Engineer: A tyrosine sits in a loop at this site on the AraC effector-binding domain-containing protein from Prauserella muralis. A 90-residue helical minibinder lies against it.

The target is MRYDVTLHNTPRRTALARRGKTWLETLDETIRTLTASLYPRAERHRLIPSGPPEVAYLSAFAPDVPLLIEARLPVAGAERLRPGHQAPLVTLPPRRCASTVHHGAYDGIGAAYRALEEWVVEHRQRPVGPPTETYLVGPGETDRVAEYRTEISIPVAG

The starting binder is GRDPIENLVYVAINNGFAVVNLVEMMIEKEGNKDKEYFEELEELREELKEIMRKAEDGEISPEEALDKVKEVKKRVSEVAKRFFKDLKKQ

Analyst: That is the target's Tyr106. Every structure and outcome here is computed, with nothing measured. Each trial is compared with the incumbent, the best design so far.

Engineer: What about tryptophan in place of Phe84, which rests against the target's Phe61 and Pro63 from the binder's third helix?

Analyst: Predicted binding is weaker, and the complex cannot be modelled reliably. The larger ring may not fit there.

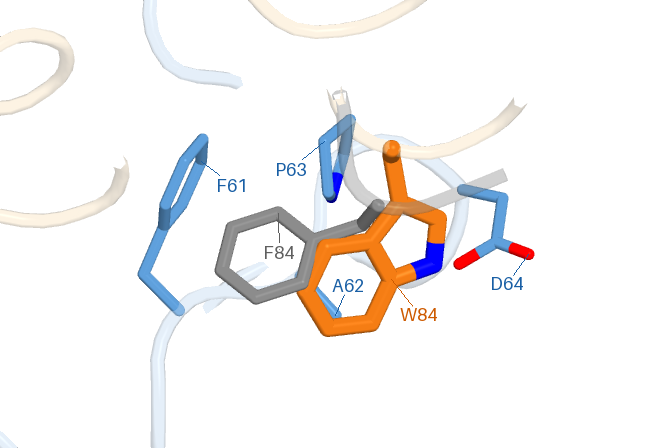
Tryptophan in place of Phe84 near the target's Phe61 and Pro63, with the old side chain gray, the new one orange and target residues blue. The close-ups each come from a single predicted structure, whose polar contacts are dashed; only those that persist from model to model count as bonds in the text.

Engineer: In the first helix, take glutamate in place of Tyr10, which grazes the target's Val145, and glutamine in place of Asn21, which hydrogen-bonds to the target's Tyr106 backbone.

Analyst: The pair gives stronger predicted binding and becomes the incumbent. Glu10 settles against Val145. Gln21 lies along the target's Asp107 to Ile109 and bonds to its Gly110 backbone, while the binder's Arg45 gains a salt bridge with Asp107. Glutamine's reach may help, but neither substitution is isolated.

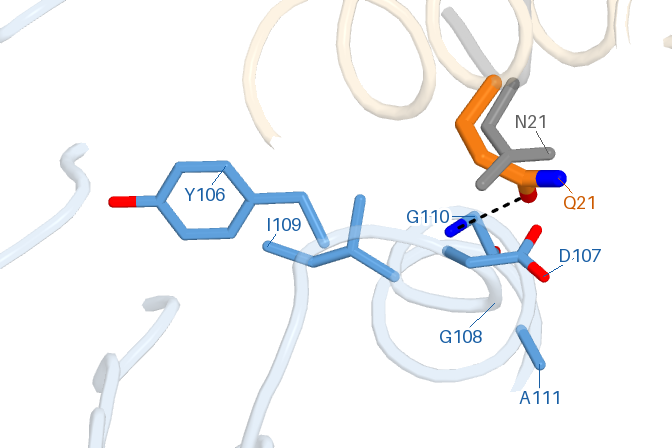
Glutamine in place of Asn21, with target residues Tyr106 through Ala111.

Engineer: How about tyrosine in place of Asn14 and aspartate in place of Phe84? Asn14 touches the target's Ala105, Tyr106 and Val145 and bonds to the Tyr106 backbone; Phe84 covers its Phe61 and Pro63.

Analyst: Binding is predicted to be weaker. Tyr14 loses the backbone bond, and Asp84 leaves Phe61 and brings negative charge near the target's Asp64. Either could be responsible.

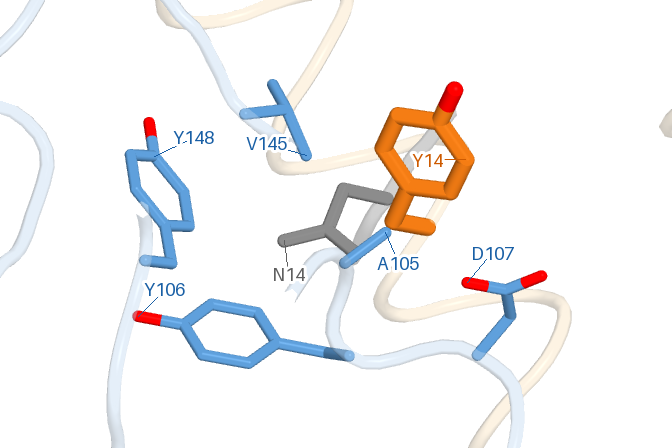
Tyrosine in place of Asn14, near the target's Ala105, Tyr106, Asp107 and Val145.

Engineer: And histidine in place of that same Asn14, with valine in place of Glu28, which forms a salt bridge with the target's Arg114?

Analyst: Predicted binding is far weaker, with no trustworthy arrangement of the complex. Two polar contacts are at stake, and their effects cannot be separated.

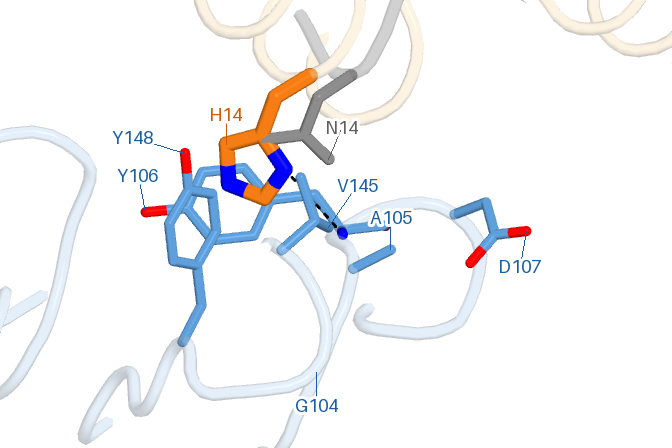
Histidine in place of Asn14, near the target's Ala105, Tyr106 and Val145.

Engineer: What does leucine in place of Met25 do? The methionine, in the first helix, touches the target's Tyr113.

Analyst: It makes predicted binding stronger and is carried forward. Leu25 keeps Tyr113 and adds the target's Gly110 and Arg114, so its forked tip seems to fit that helix better.

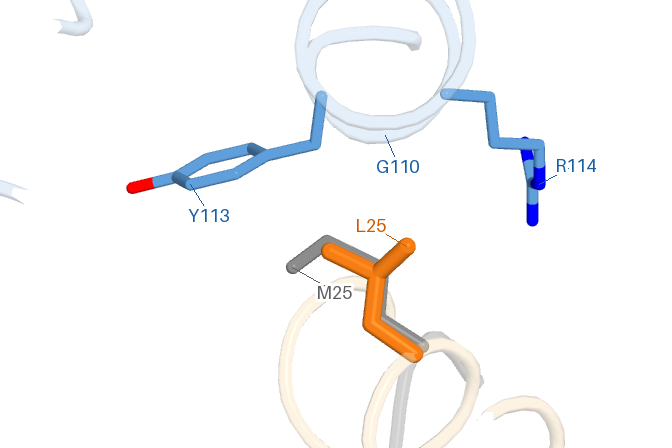
Leucine in place of Met25, with the target's Gly110, Tyr113 and Arg114.

Engineer: Now consider isoleucine in place of that Leu25, and tyrosine in place of Met26, which contacts the target's Leu24 and Phe61.

Analyst: The prediction is weaker binding. Ile25 loses Arg114, Tyr26 trades Leu24 for the target's Pro63, and the binder's Phe84 slips off Phe61. Earlier branching at 25 or a stiff ring at 26 may disturb the fit.

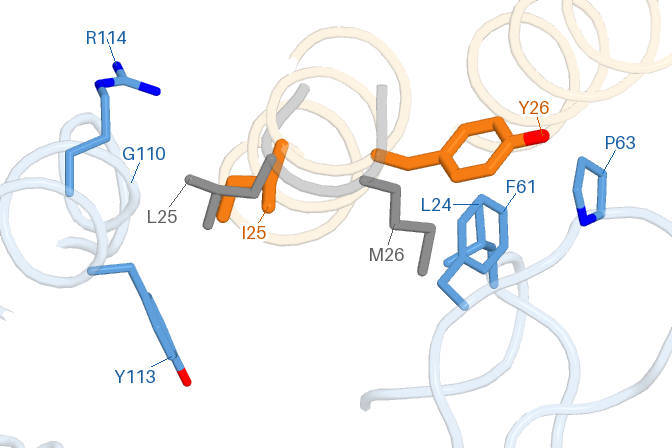
Isoleucine in place of Leu25 and tyrosine in place of Met26, with the target's Leu24, Phe61, Tyr113 and Arg114.

Engineer: What about aspartate in place of Glu10, which lies against the target's Val145?

Analyst: Predicted binding becomes far weaker. Asp10 hardly reaches Val145. Tyrosine also only grazed it, so glutamate's length and flexibility may suit the spot, though this contact alone scarcely explains so large a loss.

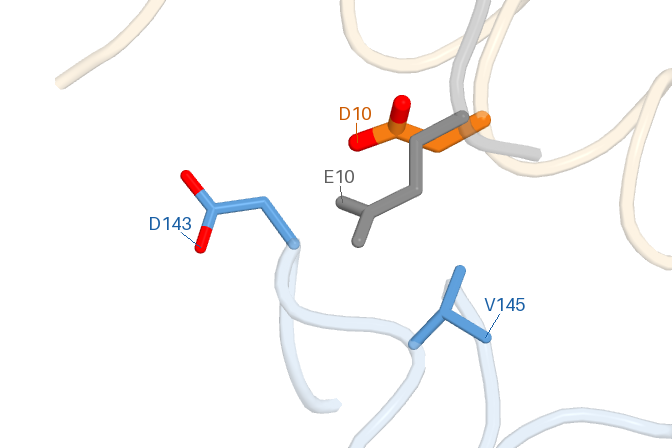
Aspartate in place of Glu10, with the target's Asp143 and Val145.

Engineer: Take isoleucine in place of Glu24, which brushes the target's Arg114, and methionine in place of Phe84, over its Phe61 and Pro63.

Analyst: Together they leave predicted binding weaker. Ile24 still only brushes Arg114, while Met84 keeps Pro63 but loses Phe61. Lost contact between aromatic rings is a plausible cause, though not an isolated one.

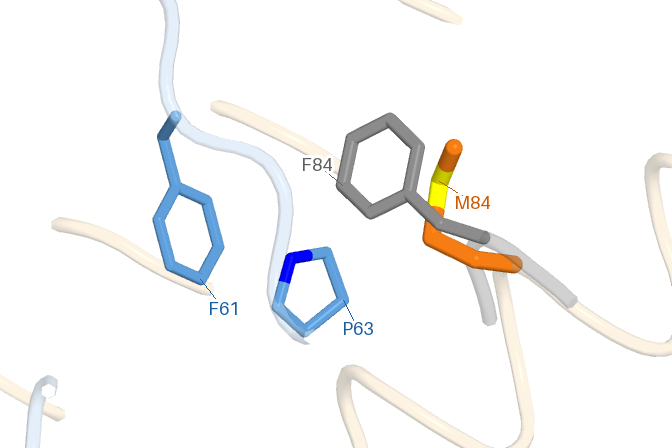
Methionine in place of Phe84, with the target's Phe61 and Pro63.

Engineer: What happens with glycine in place of Glu28, the salt-bridge partner of the target's Arg114?

Analyst: Weaker binding is predicted. Gly28 makes no lasting contact, and the binder's Lys29 also loses a salt bridge with the target's Glu117. The missing charge probably matters, and glycine may loosen the helix.

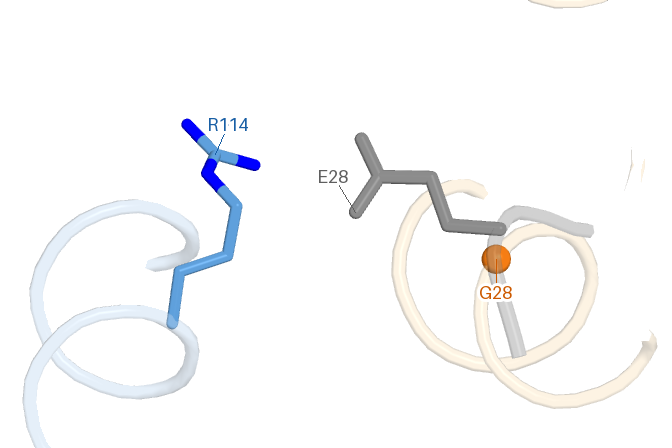
Glycine in place of Glu28, with the target's Arg114.

Engineer: And phenylalanine in place of Asn15, which hydrogen-bonds to the target's Asp28 from the first helix?

Analyst: Predicted binding comes out weaker. The ring touches the target's Leu27 and Asp28 but cannot make that bond, and the binder's Asn14 loses its hold on Tyr106 and Val145. The bulk apparently displaces its neighbor.

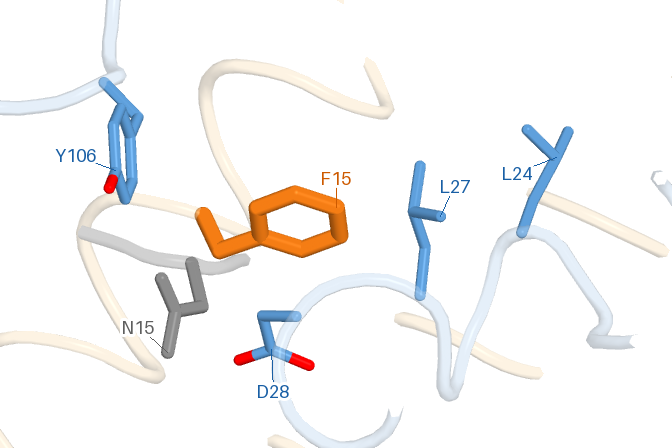
Phenylalanine in place of Asn15, near the target's Leu27, Asp28 and Tyr106.

Engineer: Consider lysine in place of Glu59, a loop residue with no persistent target contact, and asparagine in place of Lys73. That third-helix lysine bonds to the target's Glu25 backbone and pairs with its Asp28.

Analyst: Binding is far weaker in the prediction, and the binder's placement is uncertain. I suspect position 73, since asparagine lacks lysine's reach and charge, but position 59 could contribute.

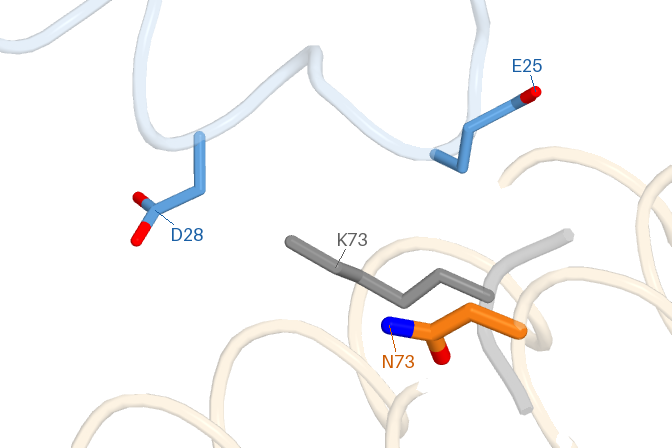
Asparagine in place of Lys73, with the target's Glu25 and Asp28.

Engineer: How about tryptophan in place of Val19, against the target's Leu24, and leucine in place of Ala80, against its Phe61?

Analyst: The result is far weaker predicted binding, without a dependable model of the complex. Both substitutions add bulk where small residues already touch the target, so crowding is plausible.

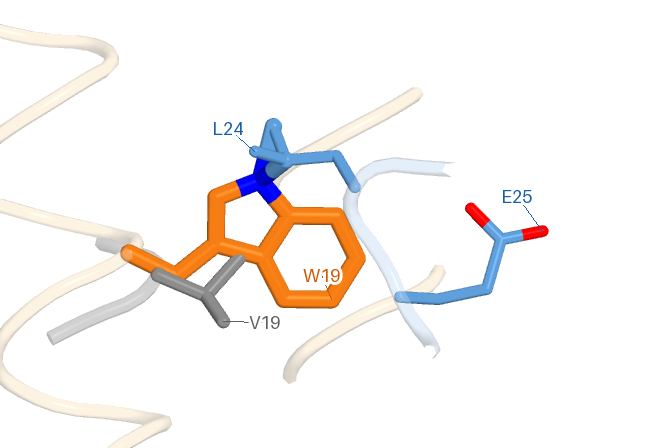
Tryptophan in place of Val19, with the target's Leu24 and Glu25.

Engineer: Suppose leucine in place of Ala80 comes instead with leucine in place of Arg45, the second-helix partner of the target's Asp107.

Analyst: Predicted binding is again far weaker. Leu45 loses the salt bridge. Leu80 still touches Phe61, but the binder's Leu22 loses the target's Leu24, and its Lys74 and Ser77 lose close contact with the target's Glu25. Leu80 may wedge the surfaces apart, though it never appears alone.

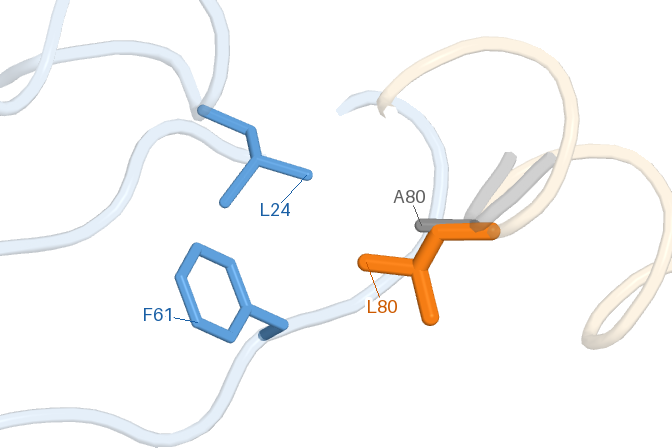
Leucine in place of Ala80, with the target's Leu24 and Phe61.

Engineer: What about methionine in place of Leu22, a first-helix residue touching the target's Leu24?

Analyst: Predicted binding is stronger, making this the incumbent. Met22 keeps Leu24 and reaches the target's Leu27 and Tyr57. Its flexible chain probably fills that hydrophobic patch better, outweighing the loss of the binder's Lys29 salt bridge with the target's Glu117.

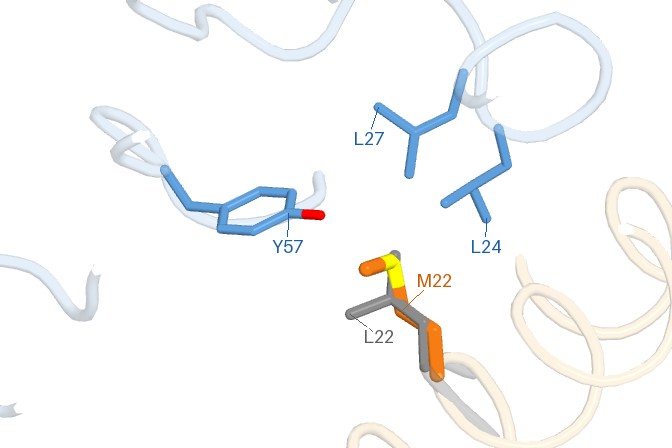
Methionine in place of Leu22, with the target's Leu24, Leu27 and Tyr57.

Engineer: And leucine in place of Arg45, paired with the target's Asp107, together with arginine in place of Lys81, which rests on its Pro63?

Analyst: Stronger binding is predicted, and both are kept. Leu45 has no stable target contact, but Arg81 forms a salt bridge with the target's Glu25, and the binder's Gln21 adds bonds to the target's Tyr106 and Ile109 backbones. Credit cannot be divided, but Leu45 is tolerated here, which casts more suspicion on Leu80 earlier.

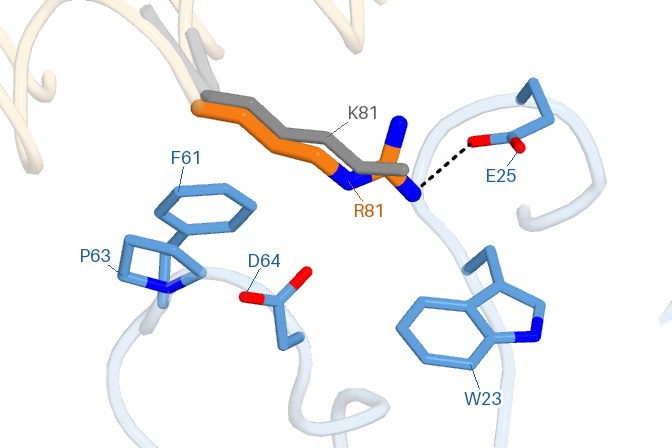
Arginine in place of Lys81, near the target's Glu25, Phe61 and Pro63.

Engineer: Which design is best overall?

Analyst: That one, carrying Glu10, Gln21, Met22, Leu25, Leu45 and Arg81. Its predicted binding is far stronger than the starting design's, and its interface is modelled with confidence.

Its sequence is GRDPIENLVEVAINNGFAVVQMVELMIEKEGNKDKEYFEELEELLEELKEIMRKAEDGEISPEEALDKVKEVKKRVSEVARRFFKDLKKQ

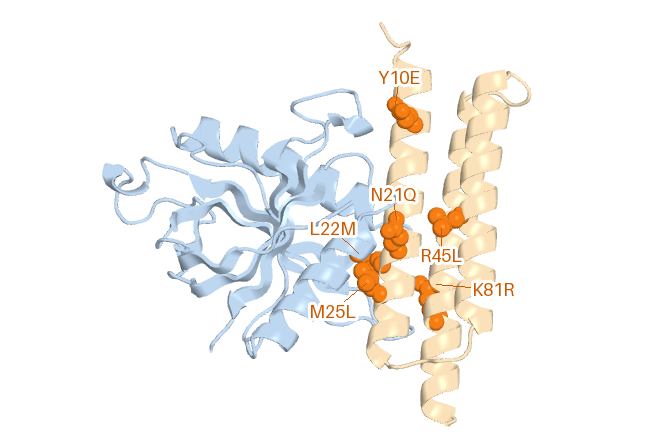
The final complex, with the target pale blue, the binder pale orange and side chains that differ from the start as orange spheres.

Engineer: What does this target want from a binder?

Analyst: Along the first helix, the predictions favor amides: Asn14 and Gln21 for the backbone of the target's Tyr106 loop, and Asn15 for its Asp28. They favor Glu10 against its Val145 and Glu28 opposite its Arg114. Shaped hydrophobic contacts come from Met22, reaching its Leu27 and Tyr57, and Leu25, against its Tyr113 and Arg114.

On the third helix, they favor positive Lys73 and Arg81 facing the target's acidic Glu25 and Asp28, with small Ala80 and aromatic Phe84 against its Phe61.

They disfavor shortening Glu10, stripping away Glu28, a bulky ring at 15 and tryptophan at 84. With less certainty, because those substitutions come in pairs, they also disfavor rings at 14 and 26, extra bulk at 19 and 80, losing Lys73, and negative charge near the target's Asp64.